# Mutating a minibinder against the toxin TscT

A lone tryptophan stood out on the helical binding site of TscT, a type II toxin-antitoxin system toxin from Bacillales.

Target sequence: MNFEQRNILCDLEVIKDKLDDLFTTHVWHGDDVFKKHRLETREEHILYSASYLENRIQHEQHAELLRVYIEELDKLLTKFREEDKKETLSAPTKVTDNEDLKNINLLKG

Starting minibinder, 77 residues: MLAEYRELRRETGPPTRAEQYMFLAADFVDQGEYYRAQGDRPKARFHYRQAIYLLRIVGDDEHARELQAEVEELRAA

Predicted complex (target, then binder):
Amino acid sequence: MNFEQRNILCDLEVIKDKLDDLFTTHVWHGDDVFKKHRLETREEHILYSASYLENRIQHEQHAELLRVYIEELDKLLTKFREEDKKETLSAPTKVTDNEDLKNINLLKG
Amino acid sequence: MLAEYRELRRETGPPTRAEQYMFLAADFVDQGEYYRAQGDRPKARFHYRQAIYLLRIVGDDEHARELQAEVEELRAA
């Protein structure tokens, strides 16, 4: 595993830490808001309604960061696979992707 | 900044609730900067607004006001 792949693994650990943090925050929000099976009193209904916008914002924030972290994870995995292809190309000769196949065909054609 | 975030987290141990909100806010600012650099001003403003919300929760009104000025600059452009 080369230096670039080691750096990518370090970055993957950061993404995992961010996912842990996001999950923890999500659980804290649920614990703050959904303490009981149902709202029972008029005051409970009024308080929940008064906090609706705040709860919607936190829900949307959690979903957006989850999307962001999944995208970063996908990018890091793609980078890792590309670095692994570079190691394969520098050792034994092997066709590894469509761009290499395309270039070979152009030269022959 | 991913490597810097990872190092900070390992050095400080589990974050407090306020620190956690600050970390999420920083990630929203980073996303805002990314979309700003791409020229997607609506997405940049959206992510800055998420960060502003979190900053106000933790009582960092000064940084929230600074970031709000960035949001208004993006609307004017």

All structures and outcomes here were computed, with each effect judged from a predicted interface and none measured. Each mutant was compared with the parent sequence, meaning the best design so far. Residues belong to the binder unless assigned to the target.

## L24T and F28Y

On helix 2, L24 rested against target T25, while F28 grazed target L65. The mutant ranked far lower. It could not be placed confidently, so no contacts explained which new hydroxyl-bearing side chain was responsible.

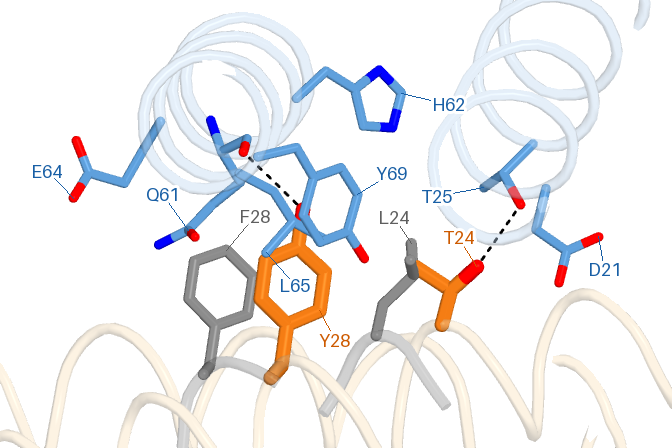
F28Y and L24T near target T25, Q61 and L65, with old side chains gray, new ones orange and target residues blue. Only one of the repeated predictions is pictured each time, with dashes for its possible hydrogen bonds; the text follows the consensus of the predictions, so the two can differ.

## Q20H and F46M

Q20 on helix 2 lay against the target's tryptophan, W28, and F46 on helix 3 against target E64. The ranking was essentially unchanged, and the parent sequence stayed. In a shifted pose, H20 still met W28, M46 reached target E64, L65 and V68, and Q50 gained a hydrogen bond to target H62. Both replacements apparently preserved enough packing.

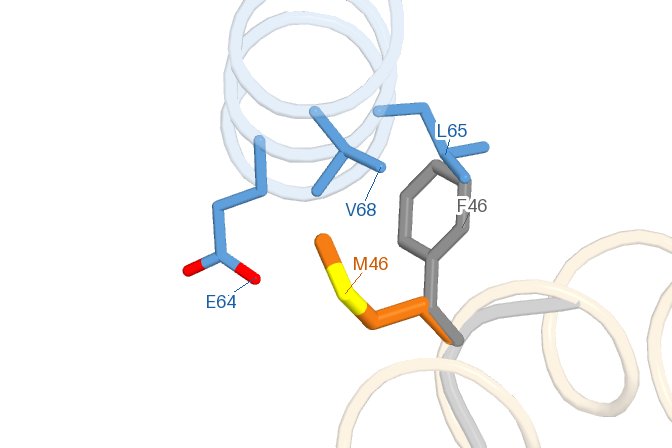
F46M beside target E64, L65 and V68, with the old binder overlaid on the new pose.

## L2V and Q50T

L2 on helix 1 had no lasting target contact, whereas Q50 on helix 3 hydrogen-bonded to target Q61. By the model, binding became far less likely. No reliable pose emerged; threonine may have been too short to reach Q61.

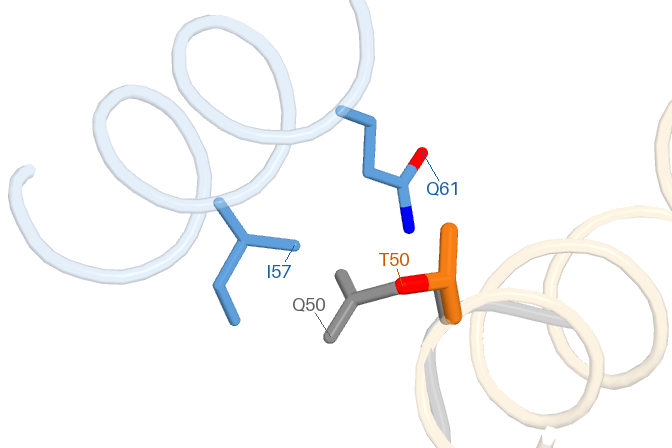
Q50T near target I57 and Q61, overlaid on the earlier pose.

## D27N and Y53Q

D27 on helix 2 lacked a steady partner, and Y53 on helix 3 leaned on target Q58. This was a much poorer predicted binder, with no dependable placement. Losing the aromatic ring was one possible cause.

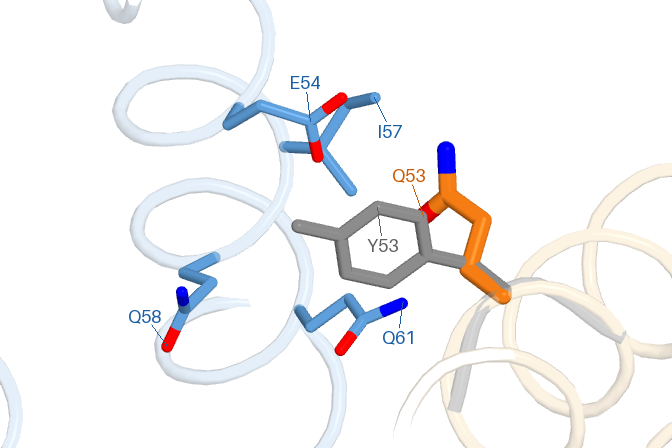
Y53Q near target I57 and Q58, overlaid on the earlier pose.

## Y5E and L54Q

Neither Y5 on helix 1 nor L54 on helix 3 consistently touched the target. The mutant ranked lower. Its pose shifted, Q54 hydrogen-bonded to target Q61, and R6 and R10 formed salt bridges with target D21 and D17, respectively. These gains did not explain the decline.

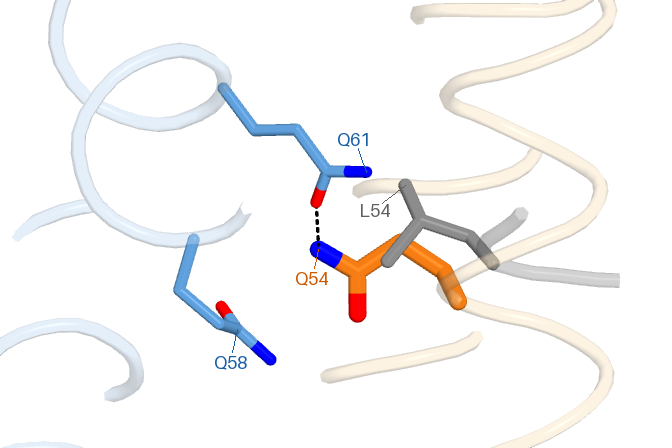
L54Q beside target Q58 and Q61.

## L24T and D27M

On helix 2, L24 touched target T25, while D27 made no steady contact. The modelled interface improved greatly, and this mutant became the parent sequence.

T24 hydrogen-bonded to T25, and M27 settled against target D21, L22, L65 and Y69. The pose shifted, bringing R9 and P15 onto target W28 and R17 into a salt bridge with target E54, while Y53 left target Q58. Methionine probably suited this largely hydrophobic patch better than a carboxylate, especially beside acidic D21. L24T had fared badly alongside F28Y, which pointed toward D27M, but neither mutation was tested alone.

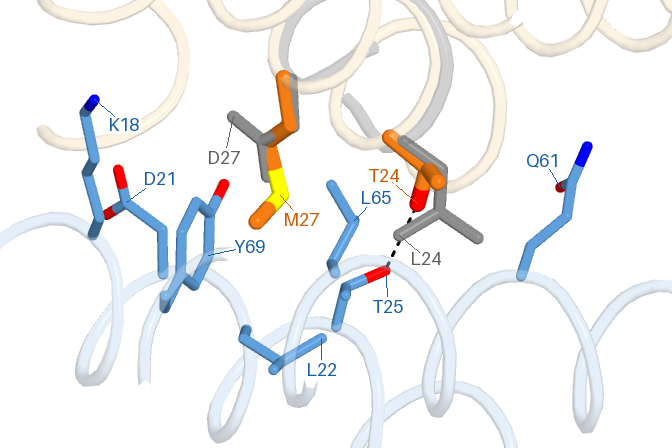
D27M and L24T among target D21, L22, T25, L65 and Y69, with the old binder overlaid on the new pose.

## F46M and Q50R

F46 lay against target E64, and Q50 held target Q61 through hydrogen bonds, including a backbone one. The ranking fell sharply. M46 lost steady contact, R50 left Q61 for E64, and Y21 and M27 lost target E54 and Y69, respectively. Because F46M had been tolerated earlier, in another background, the loss of glutamine's bonds seemed the likelier cause.

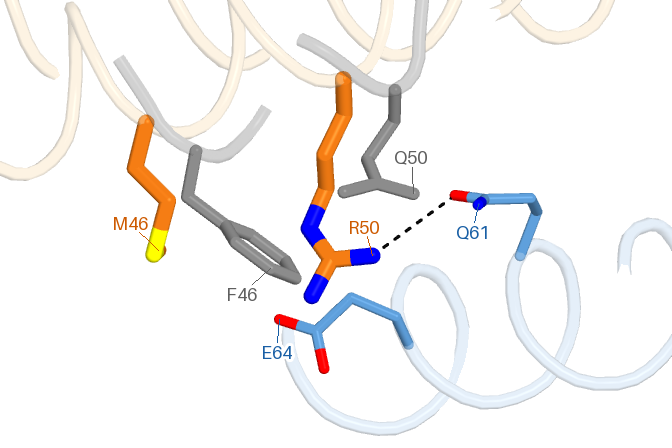
Q50R and F46M beside target Q61 and E64.

## R17A and Y21K

On helix 2, R17 formed salt bridges with target D32 and E54, while Y21 hydrogen-bonded to E54 and touched both it and target Q58. The mutant ranked about level and was not kept. A17 only brushed D32, but K21 formed a salt bridge with E54, perhaps compensating for the lost arginine.

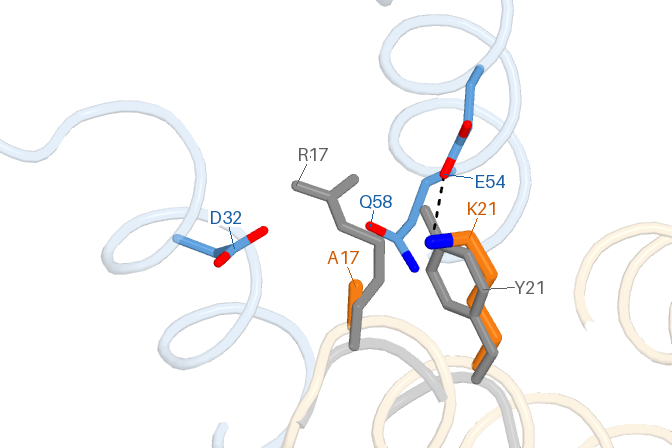
Y21K and R17A beside target D32, E54 and Q58.

## M27F and F28W

M27 nestled among target D21, L22, L65 and Y69, and F28 covered target Q61 and L65. The model judged this mutant far less likely to bind and found no convincing pose. The bulkier rings may have overcrowded the middle of the interface.

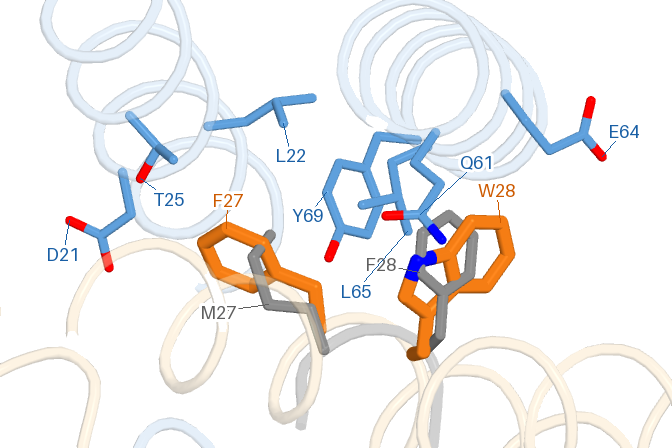
M27F and F28W near target L22, Q61, L65 and Y69.

## Y21G and F28S

Y21 engaged target E54 and Q58, and F28 lay across target Q61 and L65. The modelled interface deteriorated severely. G21 barely reached Q58, S28 only skimmed Q61 and L65, and T24 switched its hydrogen bond from target T25 to target H62. Removing both rings probably cost too much packing, and glycine may have loosened helix 2.

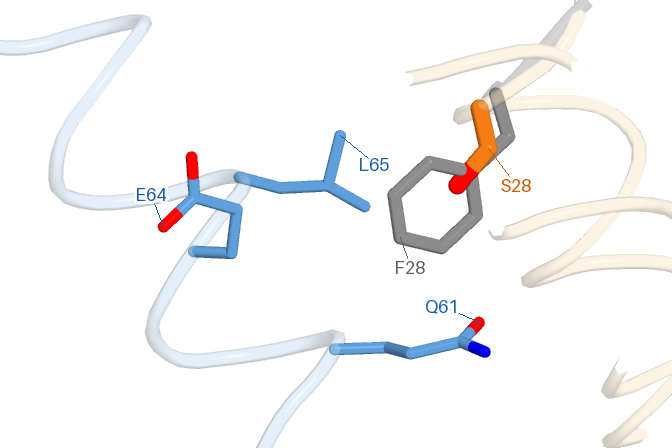
F28S beside target Q61, E64 and L65.

## Q20V and F23S

Q20 touched target W28, and F23, a turn along helix 2, spanned target D21, T25 and W28. A far poorer predicted binder resulted. Its placement was uncertain, plausibly because the smaller side chains left the tryptophan poorly covered.

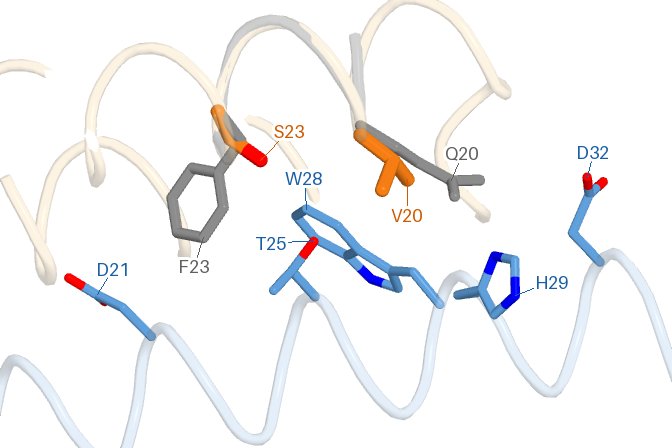
Q20V and F23S near target D21, T25 and W28, overlaid on the earlier pose.

## F28K and Q50R

F28 pressed against target Q61 and L65, and Q50 hydrogen-bonded to the same glutamine. This pair ranked far below the parent sequence, without a trustworthy pose. Long, positively charged side chains presumably suited this uncharged patch poorly, despite target E64 nearby.

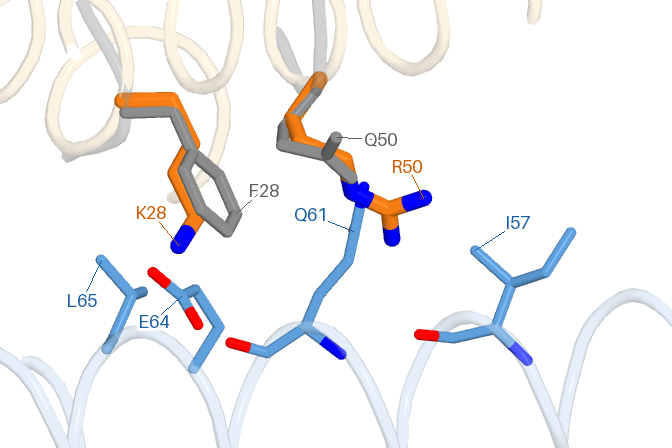
F28K and Q50R near target Q61, E64 and L65, overlaid on the earlier pose.

## P15Y and L54Y

P15, in a loop, rested on target W28, and L54 now touched target Q61. Predicted binding became much less likely. The model could not settle on a pose; the tyrosines may have been too large, or the loop may have needed proline's rigidity.

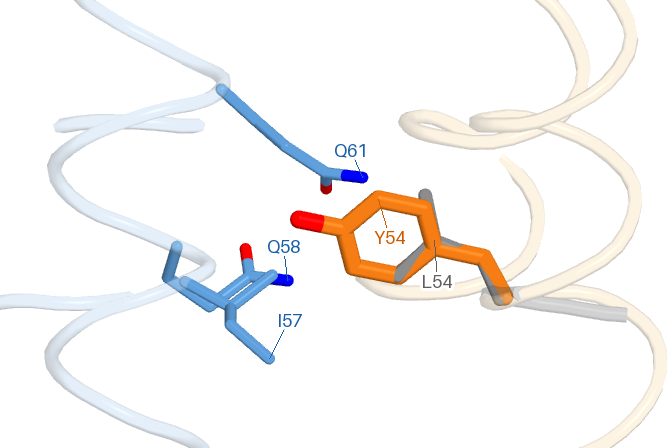
L54Y near target I57, Q58 and Q61, overlaid on the earlier pose.

## F28M and Y35Q

F28 contacted target Q61 and L65, while Y35, farther along helix 2, grazed target V68 and E71. The mutant was a poorer predicted binder. M28 kept both partners, but Q35 had none, and Y21 stopped packing against target E54. Flexible chains may have supported the interface less well than flat rings.

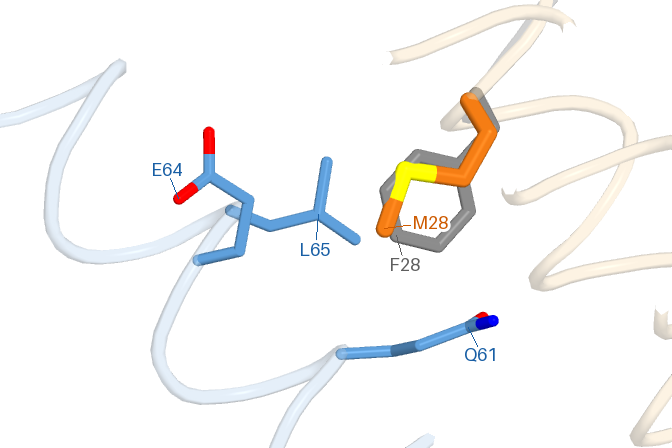
F28M beside target Q61, E64 and L65.

## F23N and F28G

F23 covered target D21, T25 and W28, and F28 covered target Q61 and L65. The modelled interface deteriorated. In a shifted pose, N23 hydrogen-bonded to T25 in place of T24, G28 scarcely met Q61, and R17 and Y21 lost their bonds to target E54. New packing by T24 and M27 may have partly offset the missing rings.

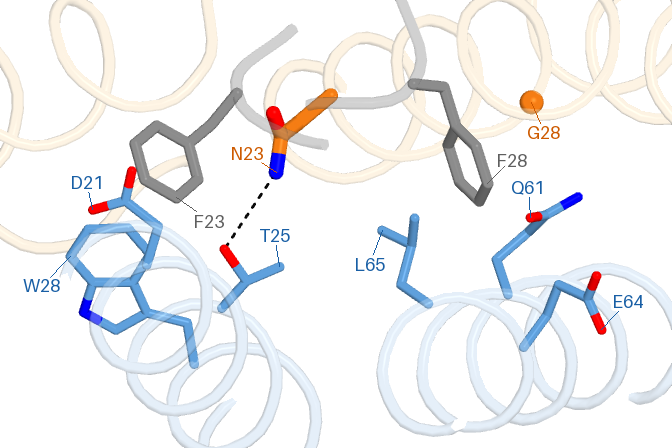
F23N and F28G near target T25, W28, Q61 and L65.

## F28A and Y53F

F28 sat on target Q61 and L65, and Y53 on target I57. The ranking dropped steeply, and no pose was reliable. Losing a whole ring at position 28 seemed more consequential than losing a hydroxyl at 53, though the two were not separated.

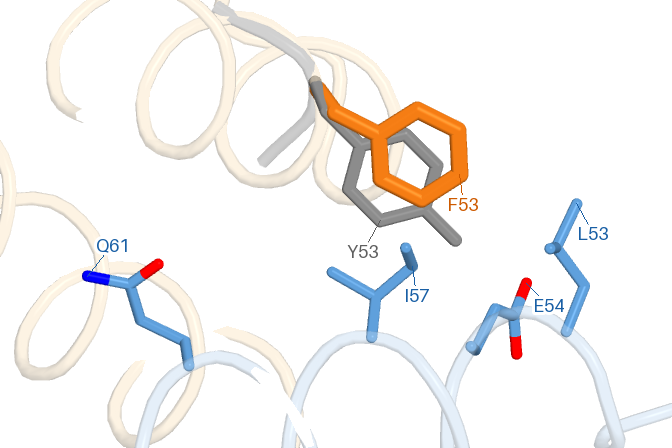
Y53F near target E54, I57 and Q61.

## F23E and Q31M

F23 lay over target D21, T25 and W28, while Q31 on helix 2 touched target V68. By the model, this mutant was far less likely to bind. E23 brought negative charge close to D21, suggesting repulsion on top of lost packing. M31 reached V68 and target Y69, but M27 lost Y69 and T24 lost its bond to T25.

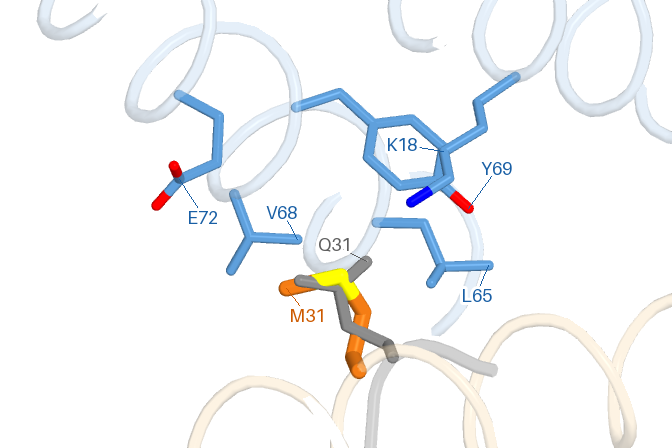
Q31M among target K18, V68, Y69 and E72.

## H47Y and I57V

On helix 3, H47 hydrogen-bonded to target E64, while the binder's I57 had no steady partner. The mutant ranked higher and became the parent sequence. Y47 kept the bond and added packing against E64 and target V68, while V57 only brushed target E54. Y35 also settled onto V68, although K43 approached the like-charged target K75. Tyrosine's larger ring was the likelier contributor, but its effect was not isolated.

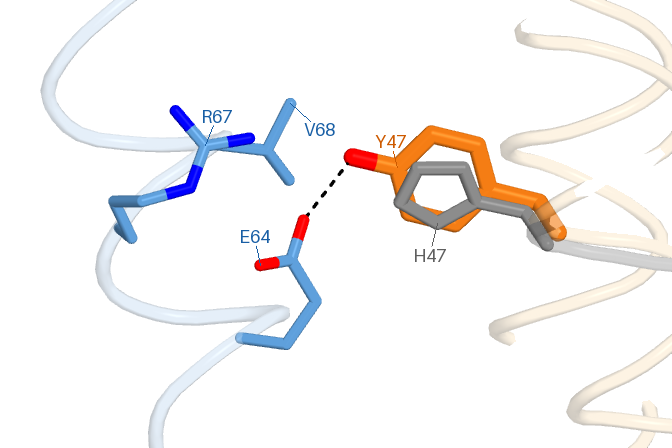
H47Y beside target E64, R67 and V68.

## The design carrying L24T, D27M, H47Y and I57V

The best design carried these four mutations and ranked far above the start, with a confidently predicted interface.

Final sequence: MLAEYRELRRETGPPTRAEQYMFTAAMFVDQGEYYRAQGDRPKARFYYRQAIYLLRVVGDDEHARELQAEVEELRAA

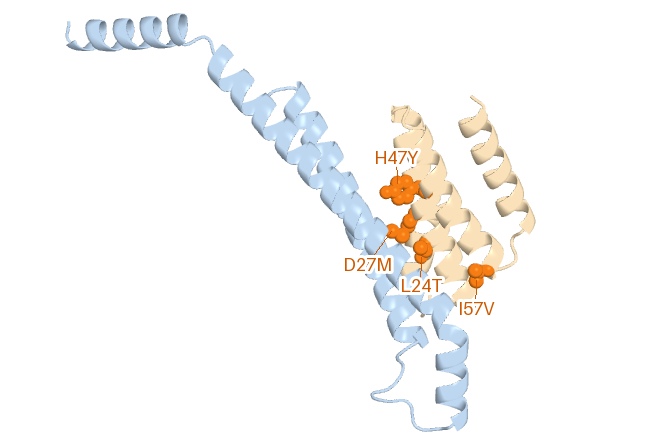
The final complex, with the target pale blue, the binder pale orange and the mutated side chains as orange spheres.

## What the predictions favored

The predictions favored a hydrophobic center on binder helix 2: phenylalanine at 23 across target T25 and W28, flexible methionine at 27 against target L22, L65 and Y69, and phenylalanine at 28 over target Q61 and L65. Every mutant replacing F23 or F28 ranked lower, although each carried two mutations.

Around that center, the preferred side chains formed hydrogen bonds: threonine at 24 to target T25, glutamine at 50 to target Q61, and tyrosine at 47 to target E64, with its ring on target V68. R9, P15 and Q20 surrounded target W28, and a positive charge at 17 or 21 paired with target E54.

The model argued against shrinking or enlarging the central side chains, placing an acid at 23 beside target D21, and introducing positive charge at 28 or 50. Extra contacts alone did not guarantee a better predicted binder.